Engineering a nanobody against a bacterial KTSC domain

The target was a bacterial KTSC domain-containing protein, or possibly one domain of it, with this sequence: MNHHPVKSSRIASVGYDETSSTLEIRFHRTGTLQYLGVPSRIFRDFLVVVSKGRFYDGVIKGKFPEQKPNSR

The binder was a nanobody (VHH) that began as: EVQLVESGGGLVQPGGSLRLSCAASGFSMSDSSISWVRQAPGKGLEWIGRIEEGGYTQYNPSLKSLVTISRDNSKNTLYLQMNSLRAEDTATYYCATNNLLSPDGSKMYWGQGTTVTVSS

A model of the two together, with the target as the first chain:
């Protein structure tokens, strides 16, 4: 999926697949995670918020099932 | 002590229907967001849908016409109704909820799953 670079000390880029409602987040230091069942509105909000890390902690982290992108 | 137990899986013919259950203990379903997720053999996880605290449901767009999620708060149980089943619906089906008791862990609680096999 296509990724959008973001300005954040923790988050390098964010991608979204509308056909599966999958949000993908590439972190600078800890790799990439997928979040399942994320509404497209939350992805759009993520792109425009000032603090990507605070948004992630408050809206994404622990709110949706997660997996690594290479899960076969 | 949060626990989720799925049941209702089994062998079903293509075109058939099945209702899965997810019984919860250690927390109240009315206070939680709970998802159904499945994993076909050799594949990654696929989100099916979610019911939120207020009863609002959301579905994977690809599955929306085939599934219905409902909840019985008096039994603290979540249901997944599946219709028009096909071989590609063969998977282990899980329910999963936010970790309301350990928010620091950023951990979801998962059931052990119930297996559905769609085969003629």
């Amino acid at each position: 999926m296509n990724h959008h670079p973001v300005k954040s000390s923790r988050i390098a880029s964010v991608g979204y697949d509308e056909t599966s409602s999958t949000l993908e987040i590439r972190f600078h230091r800890t790799g990439t995670l997928q979040y399942l069942g994320v509404p497209s509105r939350i992805f759009r909000d993520f792109l425009v918020v000032v603090s990507k890390g605070r948004f992630y902690d408050g809206v994404i982290k622990g709110k949706f099932p997660e997996q690594k992108p290479n899960s076969r | 002590e949060v626990q989720l137990v799925e049941s209702g899986g089994g062998l079903v013919q293509p075109g058939g229907s099945l209702r899965l259950s997810c019984a919860a203990s250690g927390f109240s379903m009315s206070d939680s967001s709970i998802s159904w997720v499945r994993q076909a053999p050799g594949k990654g996880l696929e989100w099916i849908g979610r019911i939120e605290e207020g009863g609002y449901t959301q579905y994977n767009p690809s599955l929306k016409s085939l599934v219905t999620i409902s909840r019985d708060n008096s039994k603290n149980t979540l249901y997944l109704q599946m219709n028009s089943l096909r071989a590609e619906d063969t998977a282990t089906y899980y329910c999963a909820t936010n970790n309301l008791l350990s928010p620091d862990g950023s951990k979801m609680y998962w059931g052990q799953g119930t297996t559905v096999t769609v085969s003629s």

The target site comprised strand residues S21 and L36 and loop residues E18 to S20, G37, P39 and K61 to Q67. Numbering is sequential along each chain and follows no antibody scheme. All structures and effects were computed, and none was measured by experiment. Each mutant was built from, and compared with, the best design so far, called the working design.

The first mutant was R50M. Binder R50, in CDR2, had formed a hydrogen bond to the backbone of target G37. Relative to the starting design, predicted binding deteriorated sharply. No reliable binding orientation emerged, plausibly because the methionine side chain cannot donate that hydrogen bond.

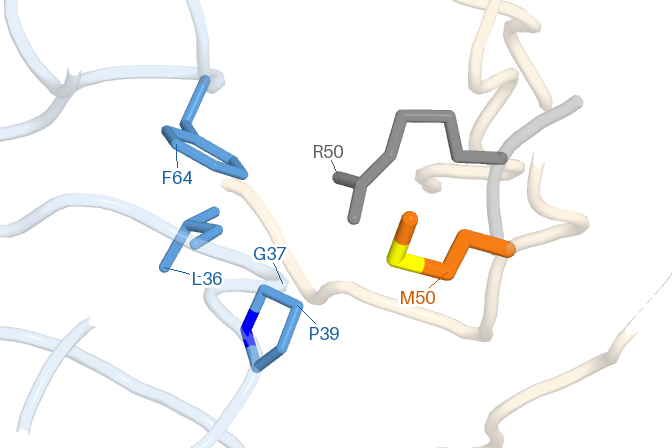
R50M near target L36, G37, P39 and F64, with the old side chain gray, the new one orange and target residues blue. Each close-up shows one of several predicted models, with close polar atoms joined by dashes; the text follows the consensus of the predictions, so the two can differ.

R50W replaced the same partner of target G37 with a large aromatic residue. In the modelling, this was a large loss for binding, and the complex was poorly defined. Tryptophan has a hydrogen bond donor, but its rigid ring probably could not reproduce the flexible reach of arginine.

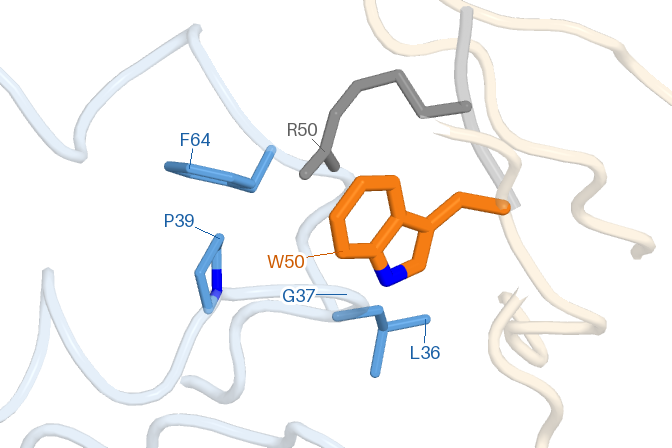
R50W with target L36, G37, P39 and F64.

D104G removed an acidic CDR3 side chain that had no lasting contact with the target. If tested, this mutant would be expected to come out ahead of the working design. Glycine made no lasting contact either, so the benefit may have come from added loop freedom or the removal of a charge. D104G was carried forward.

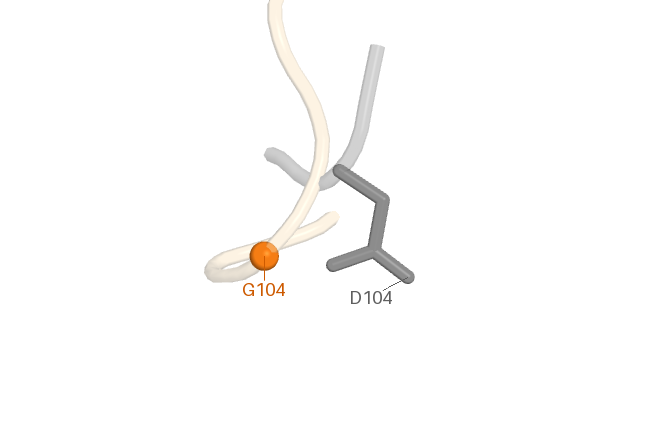
D104G, with the old binder laid onto the new pose and no target residue close enough to draw.

R50T put a short polar residue in place of the arginine bonded to target G37. Predicted binding fell far below that of the working design, and the nanobody could not be placed with confidence. The threonine hydroxyl was presumably too close to its own backbone to span the gap.

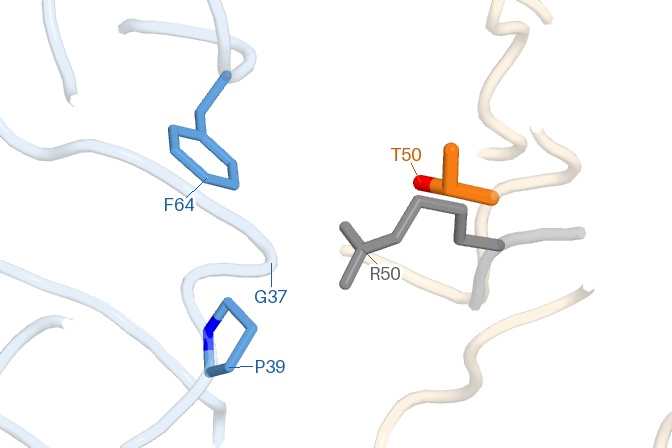
R50T with target G37, P39 and F64.

N98S shortened a CDR3 residue that rested against target K63. The calculations marked it as a gain for binding. Serine kept the same contact, and the smaller polar side chain may simply have fitted better beside the target loop. N98S joined D104G in the working design.

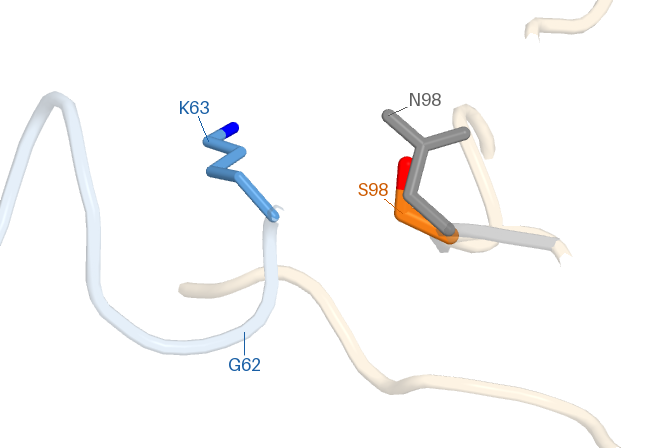
N98S with target G62 and K63.

S102A removed a hydroxyl from a CDR3 residue with no regular target partner. In a test, it would be expected to come out about level with the working design. Alanine also stayed out of the interface, suggesting that the hydroxyl contributed little, and the substitution was not kept.

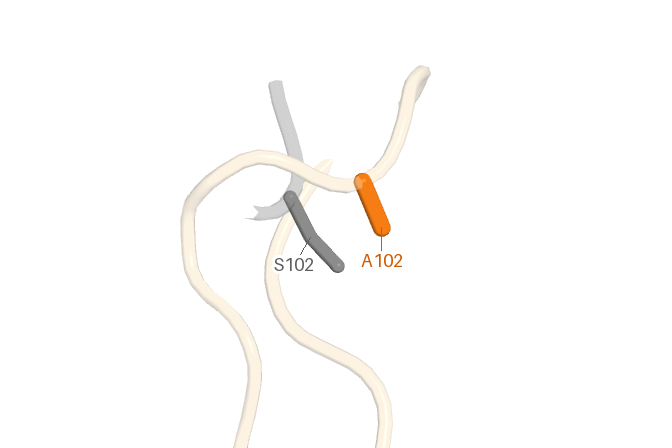
S102A, with no target residue within drawing range.

R50N/S98A/S106K changed three contacting residues. Binder R50 had bonded to target G37, while binder S98 and S106 lay against target K63, with S106 also hydrogen bonding to it. Predicted binding deteriorated greatly, and no dependable complex was obtained. Losing R50 might have sufficed, although a new lysine near target K63 could have added charge repulsion.

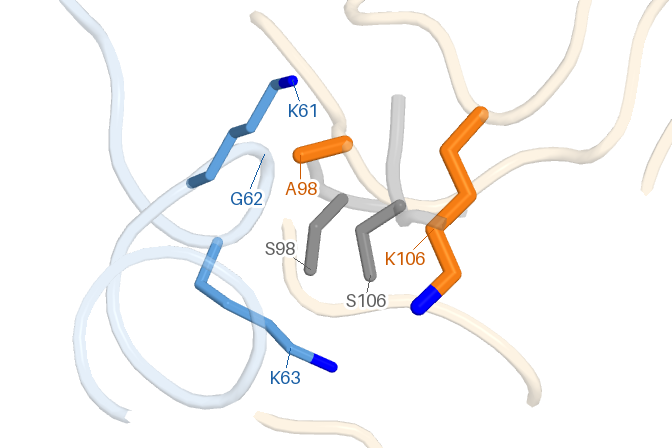
S98A and S106K with target K61, G62 and K63.

K107Y replaced a CDR3 lysine that only grazed target G62. As modelled, it was a loss for binding. Tyrosine brushed the same residue just as lightly, so the contacts did not explain the decline, and lysine was retained.

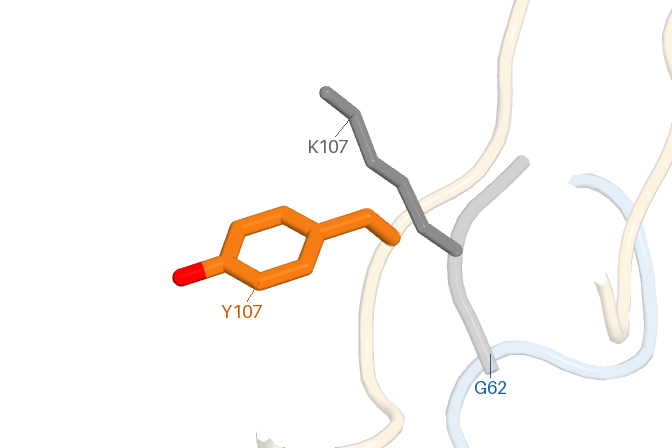
K107Y with target G62.

S106R/K107R/M108F altered three consecutive CDR3 residues. Binder S106 had bonded to target K63, binder K107 had skimmed target G62, and binder M108 had lain across target G62, K63, F64 and P65. If tested, the mutant would be expected to trail the working design by a wide margin. Its position on the target was uncertain. The larger side chains may have crowded the loop, but their effects could not be separated.

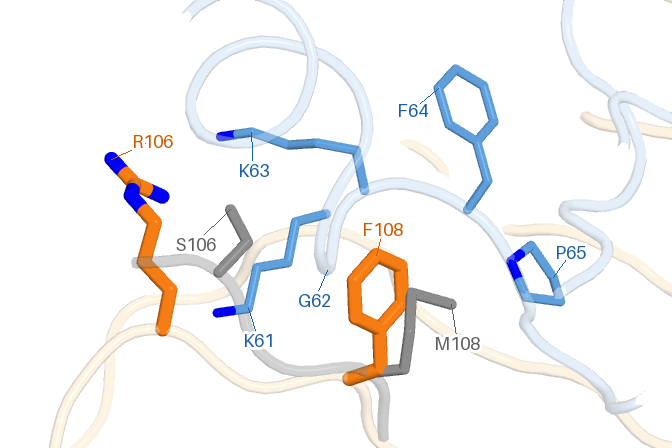
M108F and S106R, laid onto the earlier design's pose, with target K61 to P65.

Y56G removed a CDR2 aromatic ring that had no sustained target contact. Relative to the working design, predicted binding was essentially unchanged. Glycine gained no contact, and the ring appeared dispensable for recognition. The substitution was not adopted.

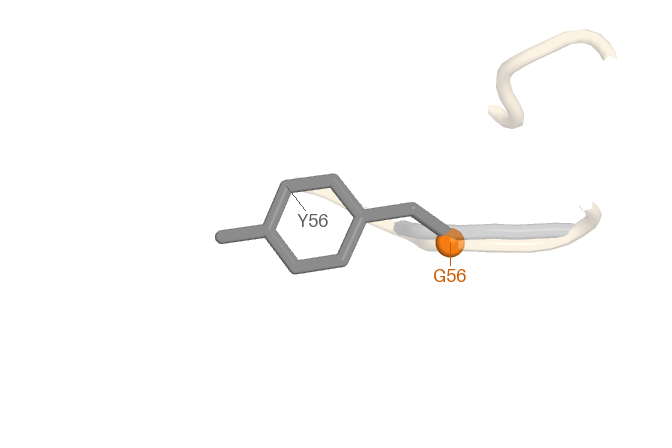
Y56G, with no target residue near enough to show.

S98A/S106D/M108V changed both binder serines adjoining target K63 and the methionine covering target G62 to P65. The prediction was a heavy loss for binding, with no well-defined docking. Aspartate might in principle pair with the target lysine, but any such benefit was apparently outweighed in a mutant lacking two hydroxyls and the long methionine.

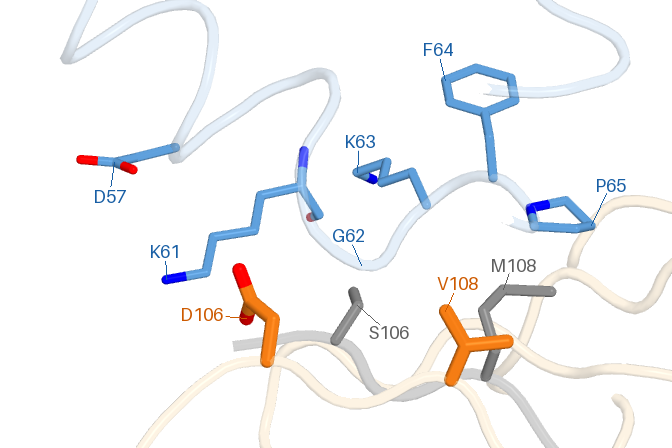
M108V and S106D with target D57 and K61 to P65.

K107L placed an aliphatic residue where lysine had lightly touched target G62. On testing, it would be expected to finish far behind the working design. No trustworthy orientation was found. Since tyrosine had also fared worse, the charge or flexibility of lysine may have mattered in a way its faint contact did not reveal.

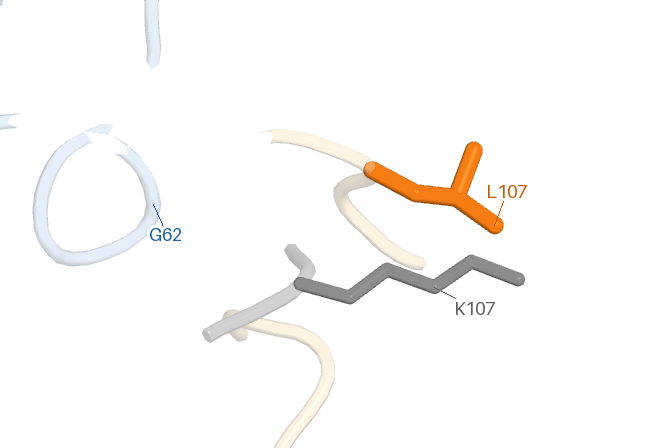
K107L with target G62.

E53G/Q58D/M108V combined substitutions in CDR2 and CDR3. Binder E53 had no stable partner, binder Q58 just reached target P39, and binder M108 spanned target G62 to P65. Computed binding deteriorated steeply. Binder G53 and D58 made no steady contacts, and V108 touched only target P65, which framework V37 no longer met. Binder N99 gained packing and a hydrogen bond with target K63. Reduced coverage of the target loop was a likely cause, though this mutant did not isolate it.

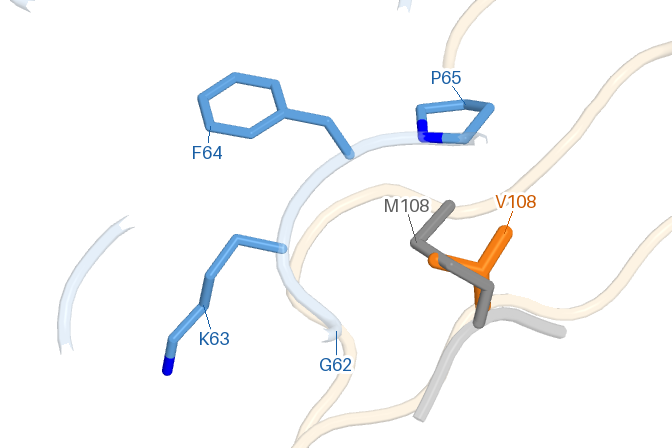
M108V in the triple mutant, with target G62 to P65.

M108H altered only the methionine lying along target G62 to P65. By calculation, this was a major loss for binding, and the arrangement of the complex was left unresolved. A polar, rigid imidazole probably could not follow that surface as a flexible, nonpolar chain had.

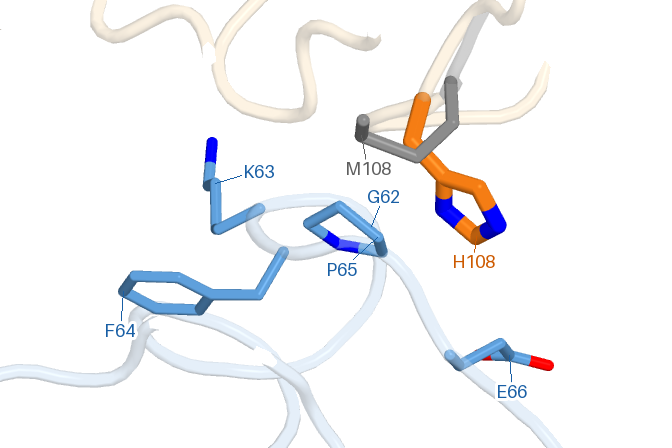
M108H with target G62 to E66.

M108V alone put a short, branched residue in place of the methionine over that same target stretch. If made, it would be predicted to fall far short of the working design. Valine reached only target G62. Binder N99 again packed against and bonded to target K63, while framework S62 lost its hydrogen bond to the backbone of target T19. Hydrophobicity without length thus appeared insufficient, and M108V could account for the losses in both triple mutants containing it.

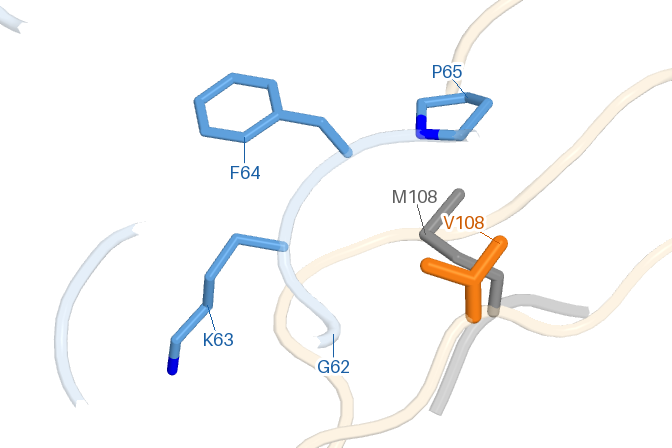
M108V alone, with target G62 to P65.

E53G/L100M/G105V changed one CDR2 and two CDR3 residues, none in steady contact with the target. Relative to the working design, predicted binding improved. The new residues also lacked steady contacts, but binder S98 gained a hydrogen bond to the backbone of target G62. A subtle change in loop shape may have been responsible, although no single substitution could be credited. All three were carried forward.

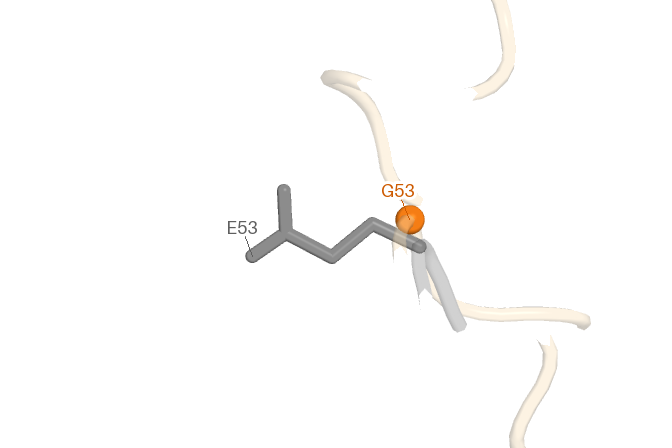
E53G, with no target residue close enough to draw.

Y56G was then repeated in this new background, where the tyrosine still had no regular target partner. The modelling made it a non-event for binding. Glycine again found no partner, consistent with a position outside the interface, and tyrosine was retained.

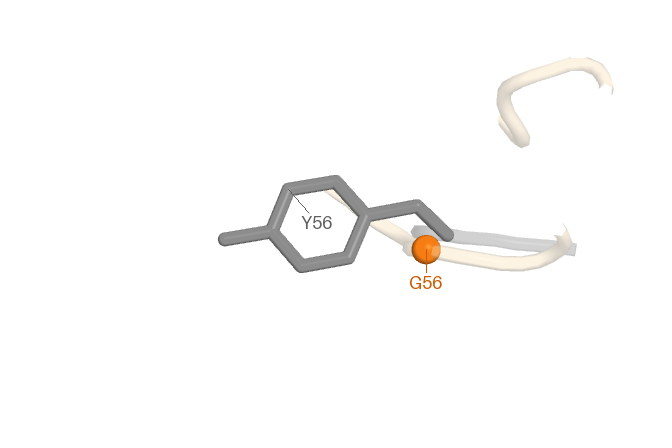
Y56G in the updated background, with no target residue in drawing range.

S106V/K107N/M108I replaced the binder serine resting on target G62 and K63, the lysine grazing target G62, and the methionine covering target G62 to P65. In a test, it would be expected to come out far behind the working design. No convincing placement emerged. Branched valine and isoleucine may have fitted the target loop poorly, and the loss of lysine may have contributed.

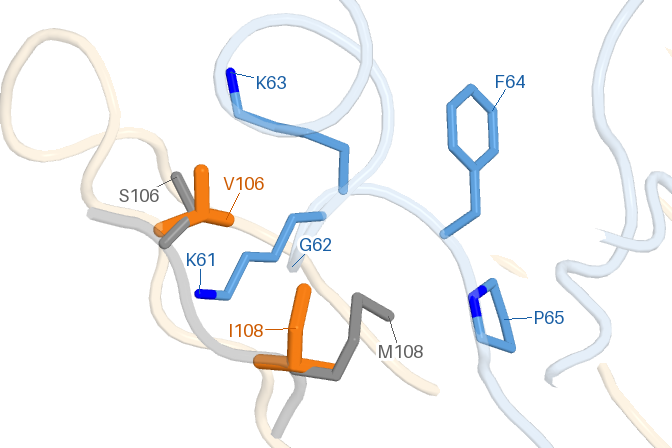
M108I and S106V, laid onto the earlier design's pose, with target K61 to P65.

The best design overall carried E53G/N98S/L100M/D104G/G105V. It was predicted to bind far better than the starting nanobody, with moderate confidence in its modelled interface. Its sequence was: EVQLVESGGGLVQPGGSLRLSCAASGFSMSDSSISWVRQAPGKGLEWIGRIEGGGYTQYNPSLKSLVTISRDNSKNTLYLQMNSLRAEDTATYYCATSNMLSPGVSKMYWGQGTTVTVSS

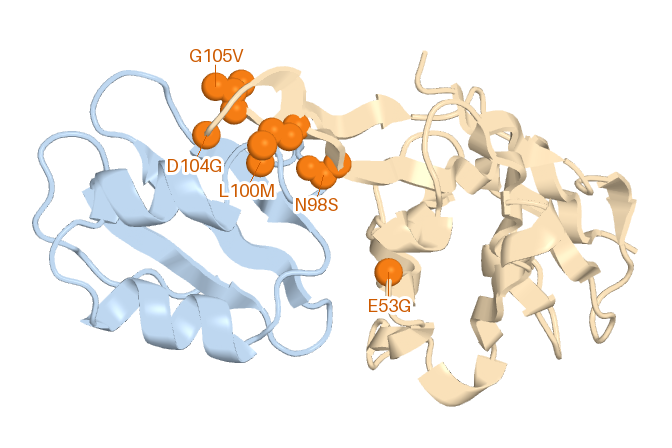
The whole final complex, with the target pale blue, the binder pale orange and side chains that differ from the start as orange spheres.

The predictions favored a binder that used its framework as well as its loops. Binder V37 and W110 met target P65, and binder W47 lay against target S21, L36 and G37. Binder L45 touched target L36 and Q67 and made a backbone hydrogen bond to the latter, while binder S62 bonded to the backbone of target T19. This mostly hydrophobic surface was never varied, so its preferences remained untested.

In the binder loops, the predictions favored arginine at 50 to reach the backbone of target G37, flexible methionine at 108 to cover target G62 to P65, and small, polar serine at 98 beside target G62 and K63. They also favored keeping binder K107 and, less certainly, S106, which was changed only in combination. They disfavored every replacement tried for R50, short branched or polar ring side chains at 108, and hydrophobic ones at 107. The predicted gains came from preserving the main contacts while trimming position 98 and adjusting loop residues outside the interface.